The target is the chemotaxis protein methyltransferase CheR from Burkholderiales, possibly a single domain of it: MGVEGMQAQAAGDLVVLVVDDNVDAADSLRCLLELLGCTAVTAYDGPSAVQLAAQARVQLAIIDLDLPGFDGCEVLRRLKSDASLAPERAVCLTGQGRSADRQRCLNAGFDEFWSKPLKMTDLSRALVSSQEAMRARLGQRGAVVLDADATERAR

The starting nanobody, numbered sequentially along its chain: QVQLQESGGGLEQAGDSLRLSCAASGLTSDFFAIGWFRQAPGKEREFVAYINWPVGKTYYTNSVKGRFTISRDNAKNTVYLQMNSLKPEDTAVYYCARGDLVVFTDKPEDYDYWGQGTQVTVSS

Computed backbone of the complex, before any changes:
């Protein structure tokens, strides 16, 4: 999937929360997300991530497991404890791909677990998934209409 | 397959300038990063500079900020490291490396492809 395809498919409404205590990594991901047409908000620790989520409806959260304060699993637990803060989809990011870390992330409610370094293929897949979920929610009546149209054309 | 070839190393005097080149071939993605790393005798390979595609975001280790500039020439698939105000402590083998990643990292293990290196020696 190329940049042009991603930009043409970019959801201008898609809000992505990036949480990573490595400031340069978080900021470089924000820049990429903005190039792809997303709104990206960055936090560099657990408490700030929860505070930022209260200010915007987040569709996708990409959260580093190892954070100062409380870790990425605790961040997600706090976000999910309040329906107004809960992201539609959450990804855990870690420097070590140990199975124990993977299980901790899944138990905390992450949808995916990625090992650093972040790969474009993983990011693209997560963005497409979040965009599809958002479109399905916004177009529930549209999806019913499209099914009816498809049935008429099949006649 | 990705292949990287550094060039431009040599012997310089403190205060001089030198430009390294990293020619890349076999690129199949618009989403990657090139990093420059260096290794002095008896030391571990350390990060110097980073540039990514397509954003063109750059980062530098603190000891080279203001002296070194990383840049790219997309038409030639080449990355440059302009090294000004060279110091004896800049003496090292310089490597370019590529990762199929666009998020900044200064860790050598995050890069998948490496050049063979070019020696830079700076005398007092």

All structures are predicted, and each outcome comes from comparing computed interface scores rather than from measurement.

## Design 1: F31L

F31L, in CDR1, is far inferior by the score to the starting template. F31 lies against target G2, V3, L32 and M120, whereas leucine yields no reliable pose. This largely nonpolar patch may need a broad ring.

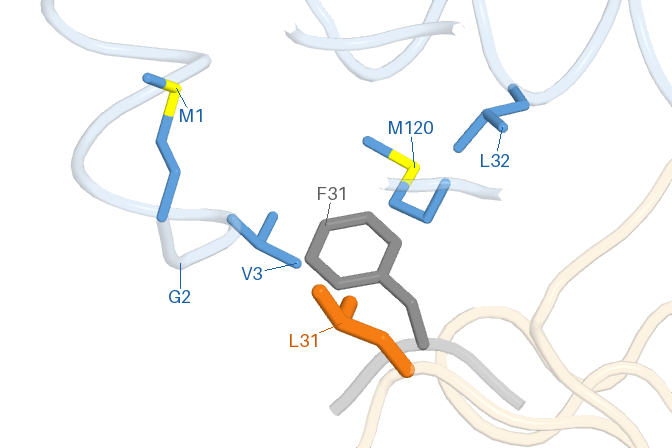
F31L overlaid on the template's pose near target V3, L32 and M120, with the old side chain gray, the new one orange and target residues blue. Only one of the repeated predictions is pictured each time, with dashes for its possible hydrogen bonds; the description keeps to bonds found in a majority of the models.

## Design 2: P54H

P54H, in CDR2, is superior by the score and becomes the template. Proline touches target L35, and histidine reaches both L35 and L32 on the same helix. The pose shifts: binder V102 gains packing and a backbone hydrogen bond with target L118, while binder Y59 loses its bond to target D24. The gain may come from this reseating as well as from the ring.

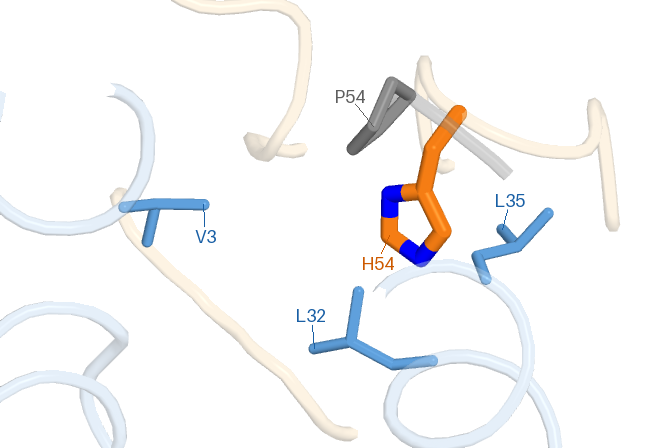
P54H with target V3, L32 and L35.

## Design 3: D100M

The CDR3 edit D100M is far inferior by the score. D100 makes a backbone-to-backbone hydrogen bond with target M120, and the variant cannot be placed with confidence. Methionine has the same backbone atoms, so that contact alone does not explain the loss.

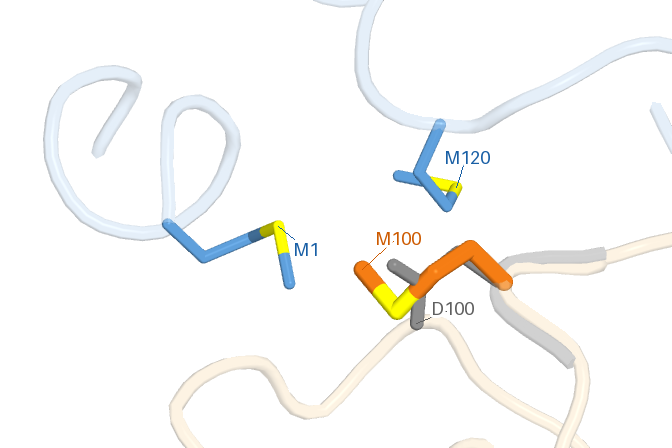
D100M overlaid on the template's pose, with target M1 and M120.

## Design 4: V55I/L101F

V55I/L101F, spanning CDR2 and CDR3, is superior by the score, and both edits enter the template. V55 touches target C31, while the larger isoleucine meets L32 and L35, a good nonpolar match. F101 keeps leucine's contact with target P117 but drops K119. In the shifted pose, target D27 gains a salt bridge from binder K57 and a hydrogen bond from binder Y59. Neither edit can be credited alone.

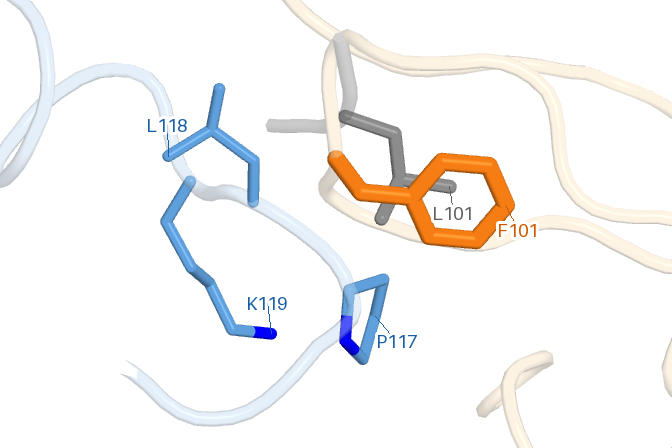
L101F with target P117, L118 and K119.

## Design 5: H54G/D110S

Together, H54G in CDR2 and D110S in CDR3 are far inferior by the score. Position 54 only grazes target L35 before and after, and serine retains aspartate's contact with target P117. A ring and a charge are gone, but the contacts do not reveal which matters.

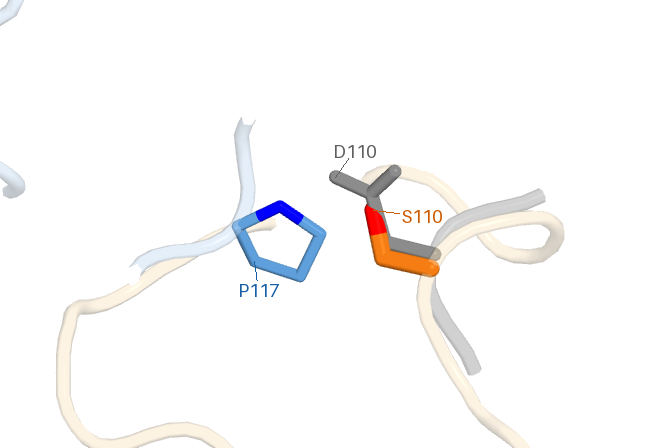
D110S with target P117.

## Design 6: F104M

F104M, in CDR3, proves far inferior by the score. F104 rests on target D24 and A25, and its backbone hydrogen-bonds to S28. With methionine, no dependable pose emerges. A flexible chain may be a poor substitute for a flat ring against this helix.

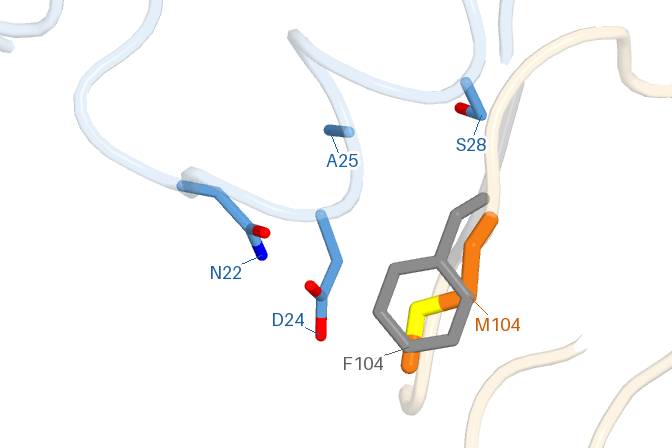
F104M overlaid on the template's pose, with target N22, D24, A25 and S28.

## Design 7: F31Y

F31Y is far superior by the score and joins the template. Both rings lie against target M120, while contact with target L32 passes from binder I55 to H54. Tyrosine preserves the aromatic face that suits methionine, but its hydroxyl shows no new hydrogen bond, so the size of the gain is unexplained.

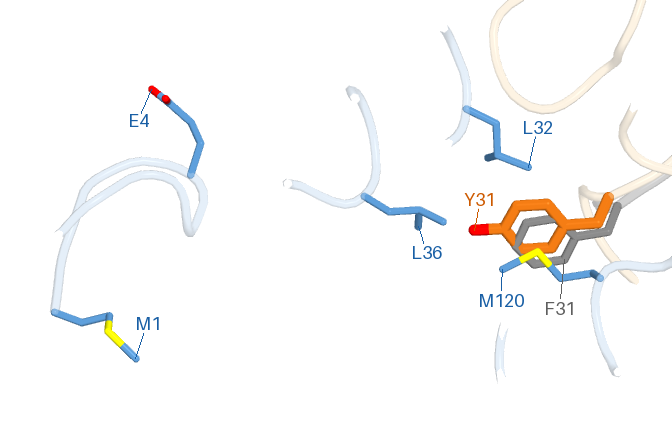
F31Y with target L32, L36 and M120.

## Design 8: Y59P/F101S

The pair Y59P/F101S is far inferior by the score. Y59, in CDR2, covers target D24 and S28 and hydrogen-bonds to D27 and the S28 backbone. Proline, which cannot donate a hydrogen bond, keeps only the D24 contact. S101 still touches target P117, though without a ring. Either edit could be responsible, and a new salt bridge from binder D100 to target K119 does not compensate.

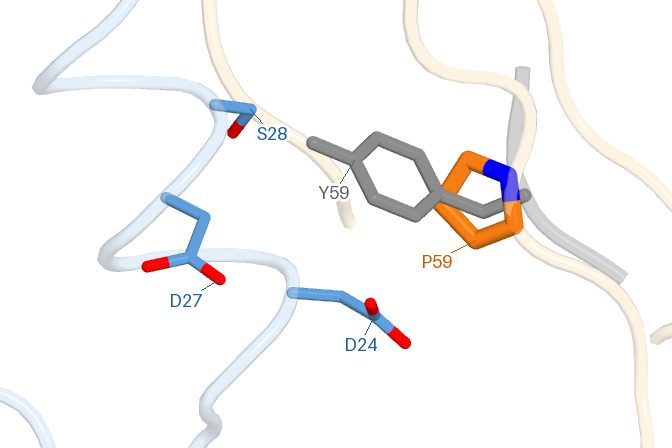
Y59P with target D24, D27 and S28.

## Design 9: Y59E

By the score, Y59E is far inferior. Tyrosine's packing and hydrogen bonds give way to a negative charge near target D24. The pose shifts, and binder K57 loses its salt bridge to target D27. Repulsion and the missing ring probably both hurt on this acidic stretch.

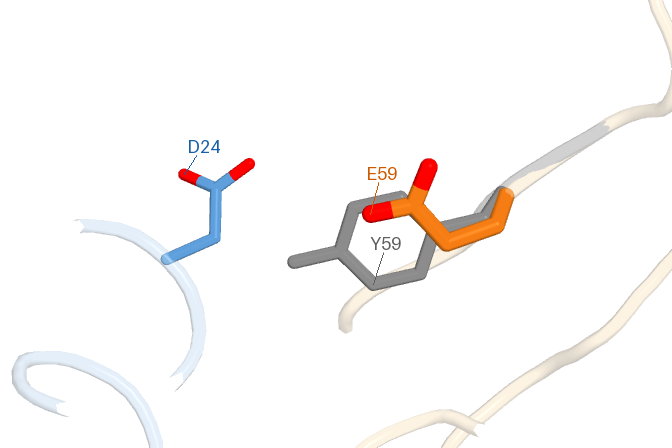
Y59E near target D24, with the template overlaid on the new pose.

## Design 10: V102L

V102L, in CDR3, comes out far inferior by the score. Valine nestles among target L32, L118 and M120 and shares a backbone hydrogen bond with L118. Leucine leaves the pose uncertain. It is just as nonpolar, so its length or different branching probably fits this site poorly.

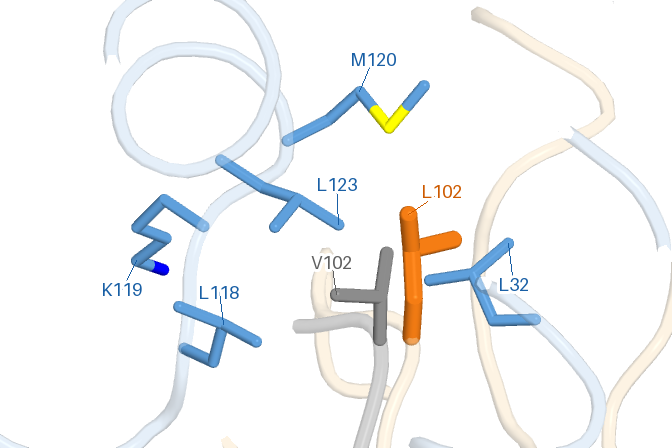
V102L with target L32, L118, M120 and L123.

## Design 11: D110R

D110R is far inferior to the template by the score. Arginine keeps aspartate's contact with target P117 but also presses against target K116, bringing two positive charges together. Binder H54 loses target L32 as well. An acidic side chain plausibly suits the lysine's neighborhood better.

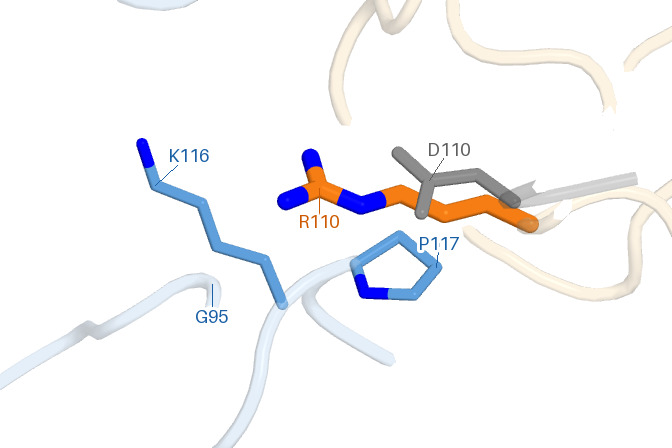
D110R with target G95, K116 and P117.

## Design 12: Y31W

Y31W is about level with the template by the score, so tyrosine stays. Tryptophan keeps target M120 and adds L32, but binder H54 loses L32 and binder I55 loses target C31. The larger ring seems to be tolerated, trading contacts without a net benefit.

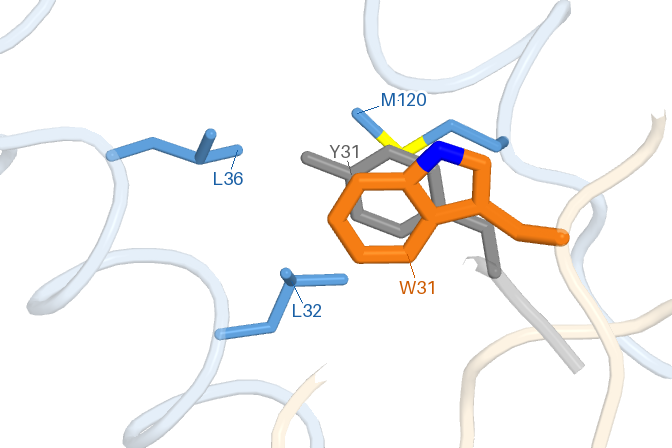
Y31W with target L32, L36 and M120.

## Design 13: Y31E/D110T

Combining Y31E with D110T gives a design inferior by the score. Glutamate only brushes target M120, where tyrosine packs, and threonine retains aspartate's contact with target P117. Binder V102 also stops packing against target L118. A charge seems ill suited to the methionine patch, but the two edits cannot be separated.

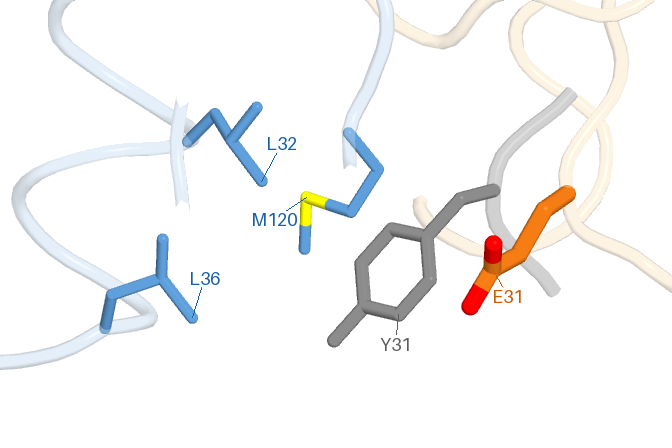
Y31E with target L32, L36 and M120.

## Design 14: D110G

D110G is far inferior by the score. Without a side chain, position 110 all but loses target P117, and binder H54 again leaves target L32. Since serine, threonine and arginine keep the P117 contact in designs that also lose, aspartate may contribute through its charge or by shaping the loop.

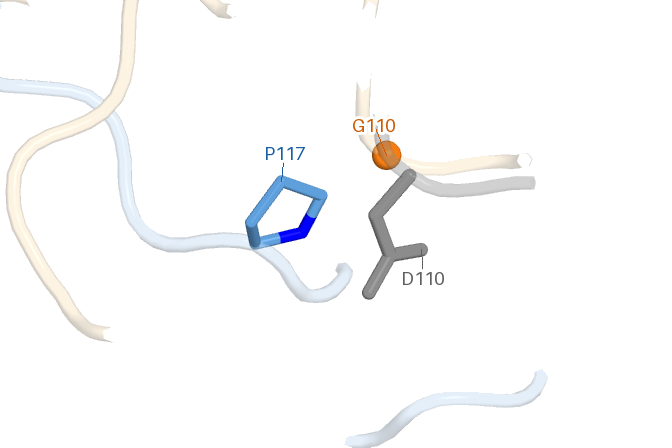
D110G with target P117.

## Design 15: V103Y

The score rates V103Y, in CDR3, inferior. Valine sits among target A25, L29 and L118. Tyrosine keeps A25 and L118 and reaches K116 and P117, but gives up L29. The ring appears too bulky for the recess between helix and loop, and its wider reach does not make up for that.

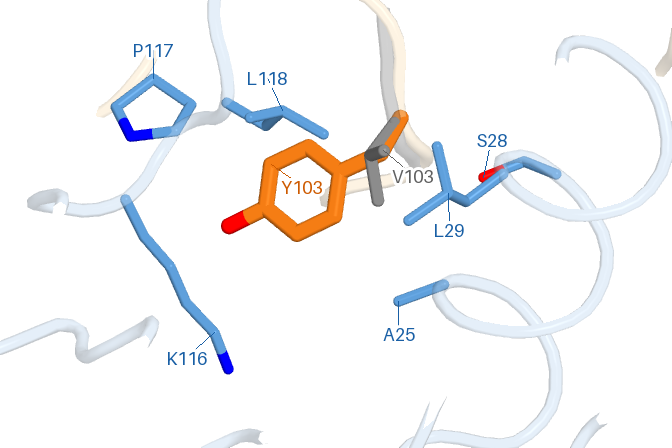
V103Y with target A25, L29, K116, P117 and L118.

## Design 16: Y31L

Y31L is far inferior by the score. Tyrosine's packing on target M120 disappears, and leucine finds no consistent partner. Binder K57 and Y59 also lose their bonds to target D27. As with F31L, nonpolar character without a ring seems insufficient.

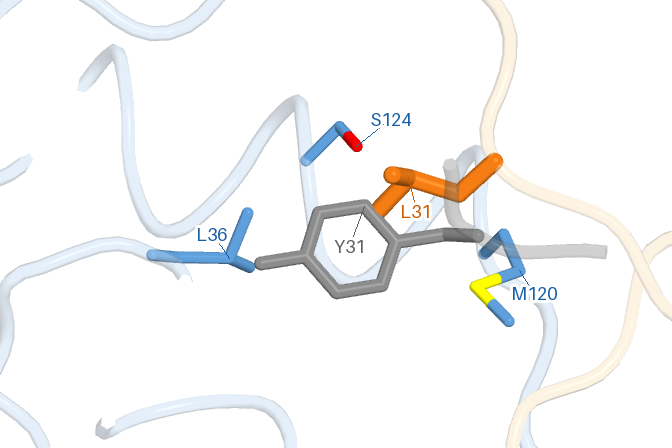
Y31L near target L36, M120 and S124, with the template overlaid on the new pose.

## What the predictions favor

The best design overall is design 7, which carries F31Y/P54H/V55I/L101F. It is far superior by the score to the starting nanobody, and its interface is confidently predicted.

Its sequence: QVQLQESGGGLEQAGDSLRLSCAASGLTSDYFAIGWFRQAPGKEREFVAYINWHIGKTYYTNSVKGRFTISRDNAKNTVYLQMNSLKPEDTAVYYCARGDFVVFTDKPEDYDYWGQGTQVTVSS

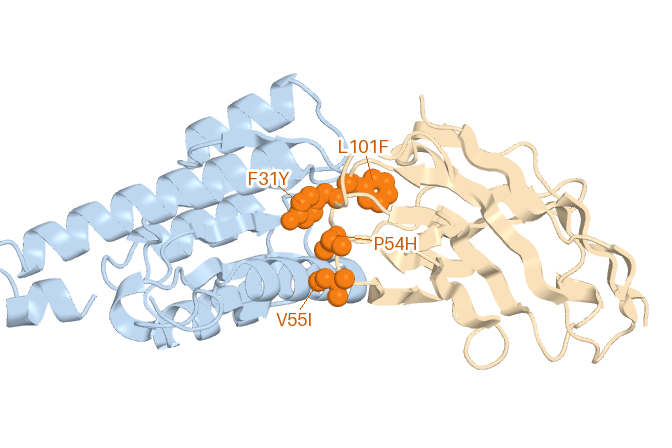
The final complex, with the target pale blue, the binder pale orange and side chains that differ from the start as orange spheres.

The predictions favor a binder that bridges the target's D24–L35 helical face and its P117–M120 stretch. At the center, they favor compact valines at binder 102 and 103 against target L29, L32, L118 and M120. Around these they favor rings: tyrosine or tryptophan at binder 31 on target M120, phenylalanine at 104 on target D24 and A25, and tyrosine at 59, which also hydrogen-bonds to target D27 and S28.

Binder H54 and I55 cover target C31, L32 and L35, and binder F101 rests on target P117, although I55 and F101 are supported only as a pair. Binder K57 complements target D27, and aspartate is best kept at binder 100 and 110.

The changes to avoid are enlarging the central valines, removing the rings at binder 31, 59 or 104, and placing an acid beside target D24 or a base beside target K116.